The starting design was a 124-residue nanobody that sat against a largely helical surface of its target, a DUF3291 domain-containing protein from Bacteroidota.

Target sequence: MPRLAQFNIIKLIDELDSPTIKEFKDFLAPVNLLAEDSPGFIWRLKDETGTDATAIETPYEDPLIFVNMSVWKDYASLADYTYQTVHSYFLKSRKKWASKMAGHTAVMWYIEEGHIPSLAEAKDKLDVLNSKGSGPEAFSMTDVYHVDGSKLKS

Starting nanobody: QVQLVESGGGLVQAGGSLRLSCAASGRTSSLSSMGWFRRAPGKEREFVATIHLKLDITFYTDSVKGRFTISRDHAKNTVSLQMNSLRPEDTAVYYCAARSRRGFDMLEEFYDYWGQGTRVTVSA

Predicted structure:
Amino acid sequence: MPRLAQFNIIKLIDELDSPTIKEFKDFLAPVNLLAEDSPGFIWRLKDETGTDATAIETPYEDPLIFVNMSVWKDYASLADYTYQTVHSYFLKSRKKWASKMAGHTAVMWYIEEGHIPSLAEAKDKLDVLNSKGSGPEAFSMTDVYHVDGSKLKS
Amino acid sequence: QVQLVESGGGLVQAGGSLRLSCAASGRTSSLSSMGWFRRAPGKEREFVATIHLKLDITFYTDSVKGRFTISRDHAKNTVSLQMNSLRPEDTAVYYCAARSRRGFDMLEEFYDYWGQGTRVTVSA
């Protein structure tokens, strides 16, 4: 059964260790543990420490761009986690930590069960979303597709 | 239905310590997190600390980090707030709050149950 991958990027307004970014950094471990405890969670990107992904080399040249990626059973599972955690707080607070970026900063796509997506694969999917818009190959949170290619949410 | 009852408030000198407790009763098995909020005179109620009841993850507002510790007694359905190195700015009514839906948040609109509050006064 296909699984749902989700990849997102954020460009921070300052270095990860700066006082301005401290609140964002302090949220990473709790949010990741909440994801791991959520129904339908399968896998997340993490560094050798296992707490977050901030030490991982990314496919982006800008040192202020950070990535995150996770794999879920389906969209309903990802959405349930997203709306039951600090989602509203992050939405209200993201201006404190993040620069505006052109285009989409998050993408979803379906993968075969047991596949662990690479960062190169994820960047390619975000590039597809930015060049072609949402579709069955790659889509945004506002324009969601079912595994059969039909629209689930627009 | 959940009832929350706070205790442990009082008057203390700056630099002192207090321990607040919150006892939860009723349908407590449905609770996902519990926390503390406070309202200083003339101010809006603000977040202080929260604890996830399954994972024991804690989160604190910046002004209390390193001074306050939220903890729970798994056997007694009690959440406590140990407040050390108290400052006059910590003077407030402290409210226990609980969230019944699965989740973990610092915004008060996500908490379904509230205690009556307990007053903490920190004198200079």

All structures and outcomes here were computed, and none was confirmed by experiment. Residues are numbered sequentially along each chain, without an antibody numbering scheme.

In the binder's CDR2 loop, His52, Leu55, Ile57 and Phe59 covered a stretch of the target from Asp26 to Asp37, and Lys54 formed a salt bridge with target Asp37. In CDR3, Arg102 reached target Ser38, Pro39 and Asp80, while Phe104 rested on target Leu34. Binder Met106, Leu107, Glu109 and Phe110 gathered around target Ser88, Tyr89 and Lys92. From the framework, Lys65 paired with target Asp26 but lay near the like charge of target Lys22.

## Mutant 1: F104D

F104D scored below the starting design. Binder Phe104 had rested on target Leu34, and with aspartate the nanobody could not be placed reliably. A carboxylate is costly to strip of water, and a leucine neighbour probably offered nothing in return.

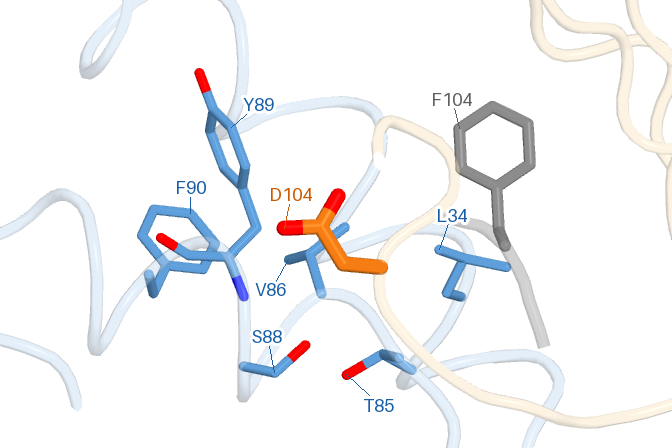
F104D laid onto the earlier pose, with the old side chain in gray, the new one in orange and target residues, including Leu34, Val86 and Tyr89, in blue. Each close-up shows one of several predicted models, with close polar atoms joined by dashes; the discussion ignores those that don't recur across predictions.

## Mutant 2: F59Y

Predicted affinity fell from its starting level with F59Y. Binder Phe59 had lain against target Asp26 and Phe27, whereas tyrosine left the pose uncertain. The added hydroxyl may have lacked room or a hydrogen-bond partner.

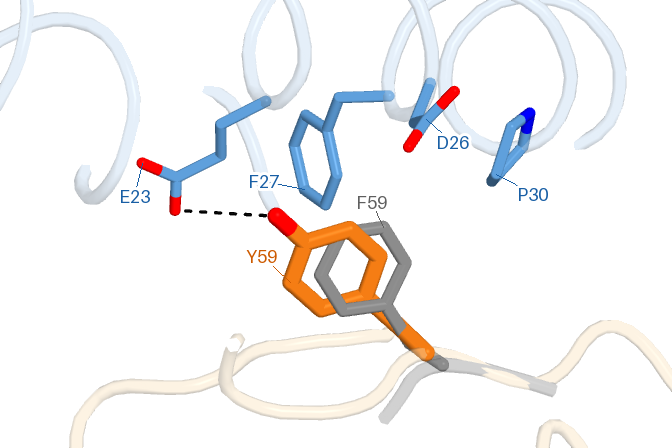
F59Y beside target Glu23, Asp26, Phe27 and Pro30.

## Mutant 3: L55R

L55R was predicted to be harmful to the starting design. Binder Leu55 had touched target Leu34 and Asp37. Although arginine could in principle pair with that aspartate, no dependable pose emerged, suggesting that compact nonpolar packing mattered more here than another charge.

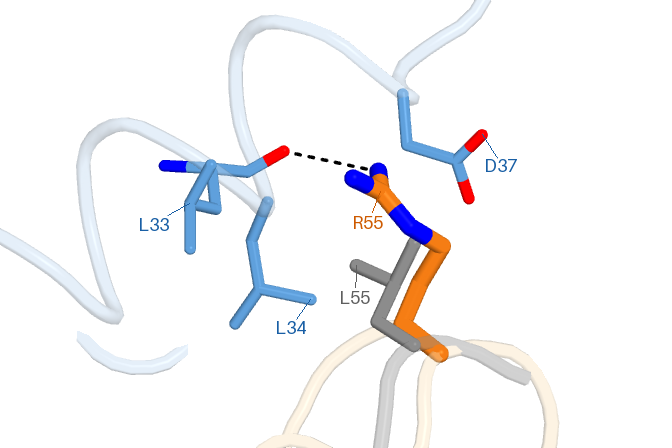
L55R beside target Leu33, Leu34 and Asp37.

## Mutant 4: L55Y, I57F and F104L

Together, L55Y, I57F and F104L scored below the start. The original binder residues had covered target Pro30, Leu33, Leu34 and Asp37, and their replacements had no trustworthy placement. Two new rings may have crowded CDR2, but this mutant alone could not separate the edits.

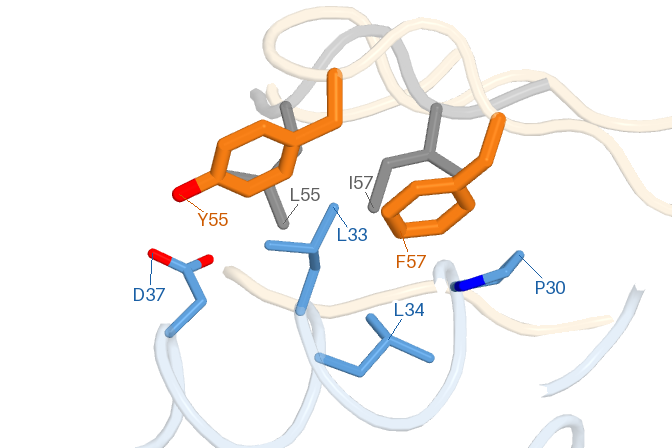
The I57F and L55Y edits beside target Pro30, Leu33, Leu34 and Asp37.

## Mutant 5: F104L

F104L alone scored above the start and became the working design, the base for further edits. Binder Leu104 kept the contact with target Leu34, added Val86 and made a backbone hydrogen bond to target Gln84. The pose shifted, bringing binder Leu55, Ile57 and Phe59 against target Leu33, Leu34 and Val86, respectively. Binder Lys65 left target Lys22 and Asp26, and binder Arg102 lost its salt bridge with target Asp80.

The smaller, still nonpolar leucine apparently let the surfaces fit more closely. Its benefit also implicated one or both CDR2 edits in mutant 4.

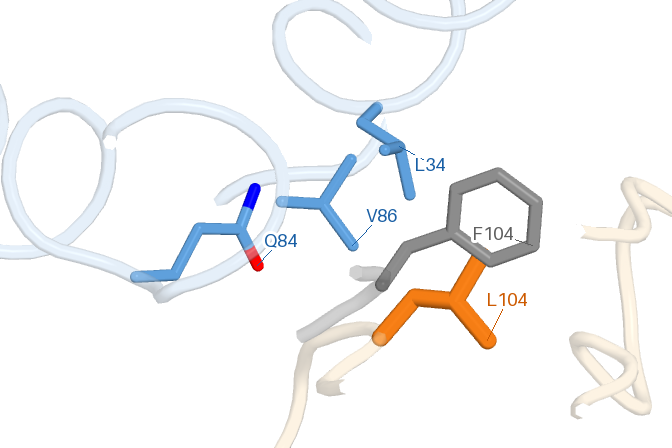
F104L among target Leu34, Gln84 and Val86.

## Mutant 6: L104N

With L104N, predicted affinity fell far below that of the working design. Binder Leu104 had packed against target Leu34 and Val86, but asparagine gave no reliable pose. Since the two side chains are similar in size, polarity was the likely problem, as with aspartate earlier.

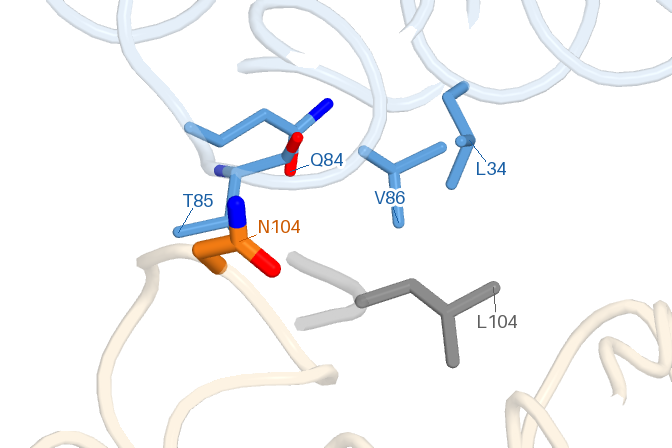
L104N laid onto the earlier pose, with target Leu34, Gln84, Thr85 and Val86.

## Mutant 7: I57Y

I57Y was expected to reduce affinity sharply. Binder Ile57 had nestled against Pro30, Leu33 and Leu34 on one face of a target helix, and tyrosine left the docking unresolved. Its long, polar-tipped ring was probably a poor match for this nonpolar patch.

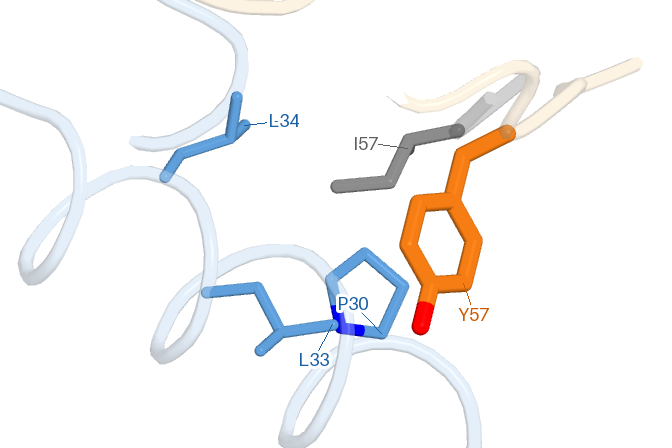
I57Y against target Pro30, Leu33 and Leu34.

## Mutant 8: M106L

M106L scored below the working design. Like methionine, binder Leu106 touched target Val86 and Tyr89, and it added Phe27, but its backbone no longer bonded to target Thr85. Nearby contacts rearranged: binder Asp105 lost its bond to the Thr85 backbone, and binder Leu104 traded a backbone bond with target Gln84 for one with Val86. With gains as well as losses, the contacts did not clearly explain the decline.

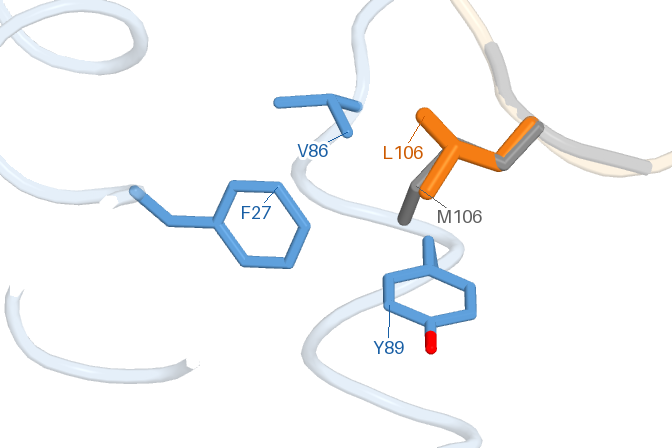
M106L with the old binder laid onto the new pose, beside target Phe27, Val86 and Tyr89.

## Mutant 9: R102K

R102K was predicted to be harmful. Binder Lys102 kept arginine's hydrogen bond to the target Asp37 backbone and added a salt bridge with that residue, but gave up the packing on target Pro39. Binder Leu55 also lost target Leu34, and binder Met106 its bond to target Thr85. Arginine's broad, flat end seemed to offer something that charge alone could not replace.

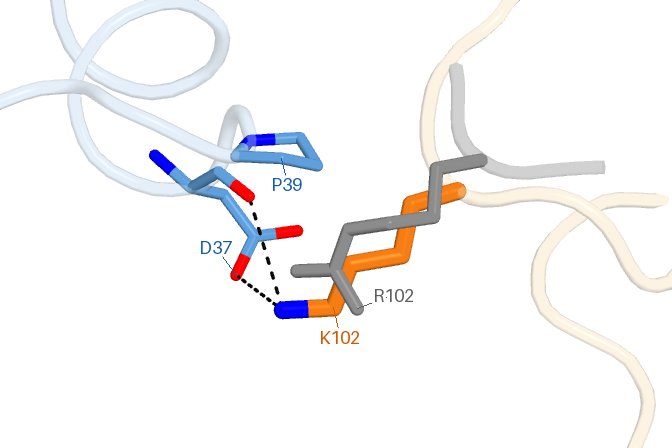
R102K near target Asp37 and Pro39.

## Mutant 10: F59V

Predicted affinity fell steeply with F59V. Binder Phe59 had spanned target Phe27 and Val86, and valine yielded no convincing complex, probably because it was too short to bridge them. Taken with F59Y, this suggested a preference for a large, wholly nonpolar ring.

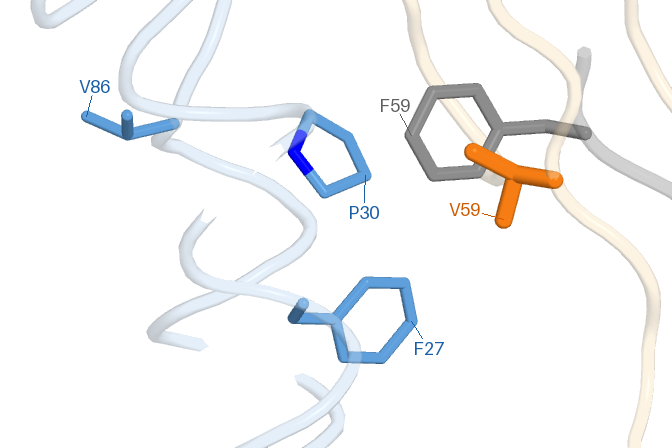
F59V beside target Phe27, Pro30 and Val86.

## Mutant 11: K54Q

K54Q was expected to reduce affinity. Binder Lys54 had formed a salt bridge with target Asp37, and with glutamine the pose became doubtful. A neutral amide can donate hydrogen bonds, so the missing positive charge was the likely cause.

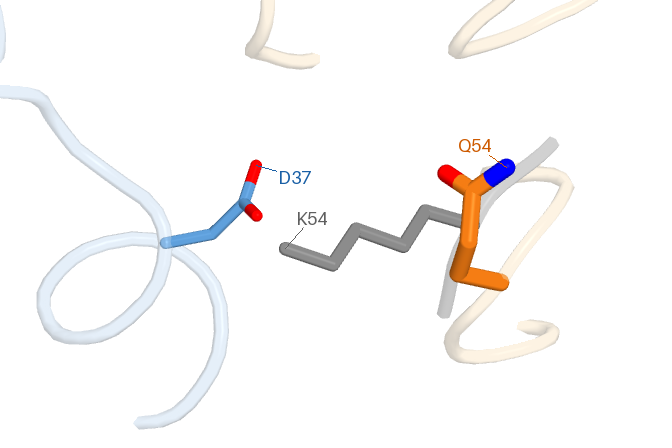
K54Q next to target Asp37.

## Mutant 12: F110Y

The F110Y mutant scored below the working design. Binder Phe110 had leaned on target Thr85, while tyrosine made no consistent contact. Binder Met106 also lost its hold on target Thr85 and Val86, so the hydroxyl may have disturbed the seating of CDR3.

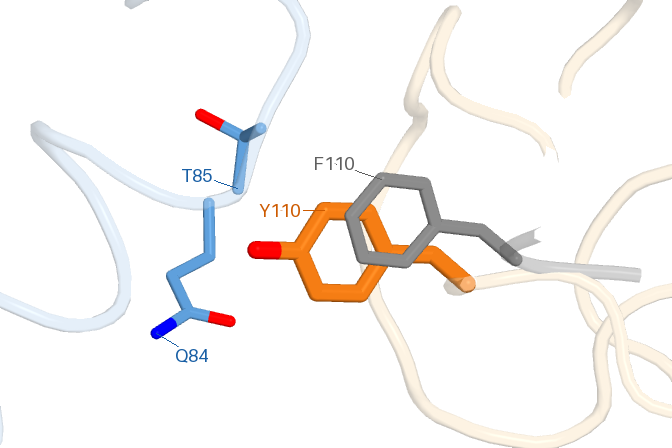
F110Y near target Gln84 and Thr85.

## Mutant 13: R102K, L104N and L107N

The combination of R102K, L104N and L107N was predicted to be very harmful. Binder Arg102 had touched target Asp37 and Pro39, and the two leucines had covered target Leu34, Thr85 and Val86. The mutant could not be docked with confidence. L104N alone had already caused a large drop and R102K a smaller one, so the effect of L107N remained unknown.

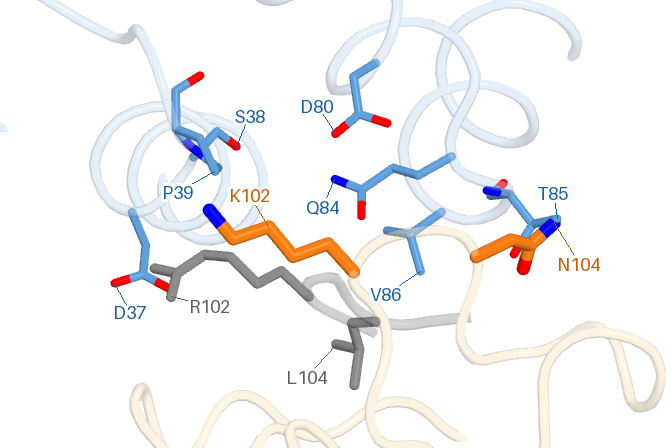
The L104N and R102K edits laid onto the earlier pose, with target residues including Asp37, Pro39, Gln84 and Val86.

## Mutant 14: G103A

G103A scored far below the working design. Binder Gly103 had only grazed target Gln84, yet alanine left the complex without a settled arrangement. So faint a contact explained little. Glycine permits backbone angles and close approaches that other residues resist, and the loop may have depended on either.

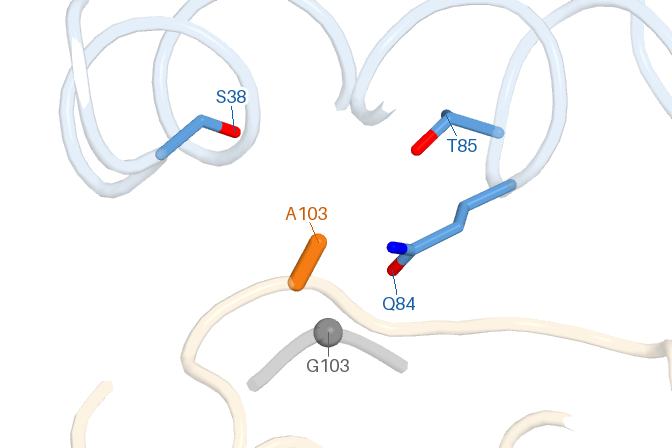
G103A near target Ser38, Gln84 and Thr85.

## Mutant 15: D105Y

Predicted affinity rose greatly with D105Y, which joined F104L in the working design. Binder Asp105 had engaged only target Thr85, whereas tyrosine lay across target Asp80, Gln84 and Thr85 and hydrogen-bonded to Asp80. The backbone of binder Leu104 switched its bond from target Gln84 to the Val86 backbone. Binder Asp62 reached target Tyr89 and binder Phe110 reached target Gln84, although binder Leu55 and Met106 gave up some contact.

The ring probably helped by covering more surface, and removing a negative charge near target Asp80 may also have relieved repulsion.

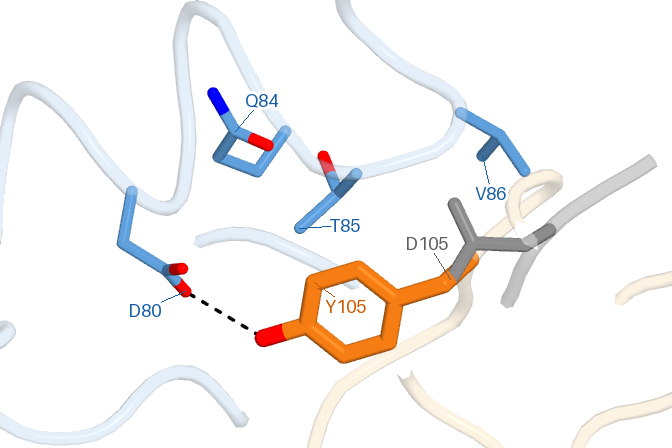
D105Y against target Asp80, Gln84, Thr85 and Val86.

## Mutant 16: H52Y, R99S and Y105F

H52Y, R99S and Y105F together were expected to enhance affinity, and all three entered the working design. Binder Tyr52 kept histidine's hydrogen bond to target Asp37 and added packing on Leu34 and Asp37, while binder Lys54 now also packed against Asp37. Neither arginine nor serine at binder position 99 made a lasting target contact. Binder Phe105 stayed on target Gln84 and Thr85 but lost Asp80.

The added packing at position 52 was a plausible source of the gain, though no edit was tested separately.

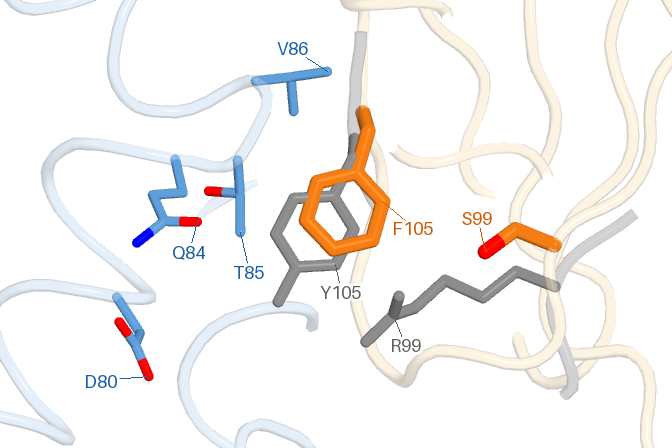
The Y105F and R99S edits with target Asp80, Gln84, Thr85 and Val86.

## Mutant 17: G103L, F105S and M106L

Combining G103L, F105S and M106L gave a mutant that scored below the new working design. Binder Leu103 packed against target Thr85, which glycine had only brushed. Binder Ser105 replaced the ring's packing with a hydrogen bond to the target Gln84 backbone, and binder Leu106 kept target Val86 but lost Tyr89. Lost packing may have outweighed the new contacts, but the cost could not be assigned to one edit.

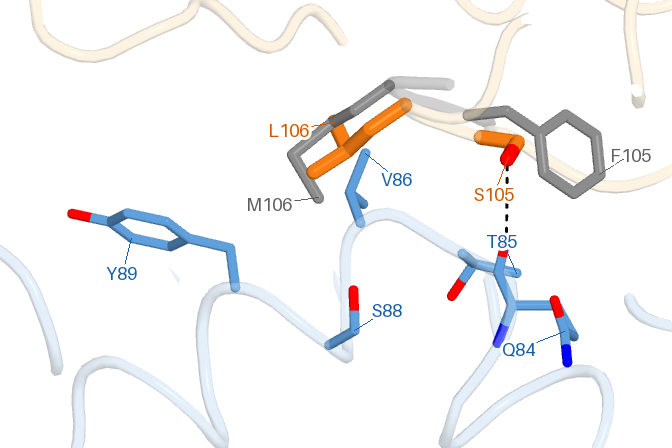
The F105S and M106L edits near target Gln84, Thr85, Val86, Ser88 and Tyr89.

## The resulting design and the target's preferences

Mutant 16 was the best overall, scoring far above the start with a confidently predicted interface. Its net edits were H52Y, R99S, F104L and D105F.

Final nanobody: QVQLVESGGGLVQAGGSLRLSCAASGRTSSLSSMGWFRRAPGKEREFVATIYLKLDITFYTDSVKGRFTISRDHAKNTVSLQMNSLRPEDTAVYYCAASSRRGLFMLEEFYDYWGQGTRVTVSA

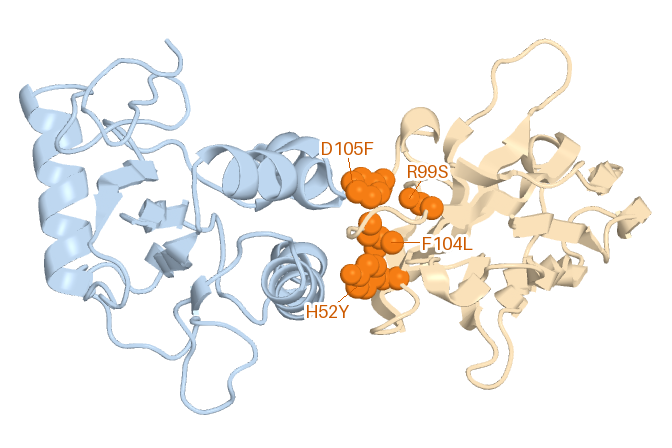
The whole final complex, with the target in pale blue, the binder in pale orange and side chains that differ from the start as orange spheres.

The predictions favored a nonpolar centre covering target Phe27, Pro30, Leu33, Leu34, Val86 and Tyr89. On the binder, this meant aliphatic side chains at Leu55, Ile57 and Leu104, a plain aromatic ring at Phe59 and a flexible methionine at 106. Beside them, target Gln84 and Thr85 were best matched by an aromatic residue at binder position 105 and phenylalanine at 110, with glycine kept at 103. Around target Asp37, the preferred binder residues were a positively charged Lys54 and an Arg102 that also reached target Pro39, while Tyr52 was supported only as part of a combination.

The predictions argued against polar or charged residues at binder position 104, arginine at 55, tyrosine at 57 and a short side chain at 59. Even conservative edits were best avoided at several sites: an added hydroxyl at 59 or 110, lysine at 102, alanine at 103 and leucine at 106 each lowered predicted affinity.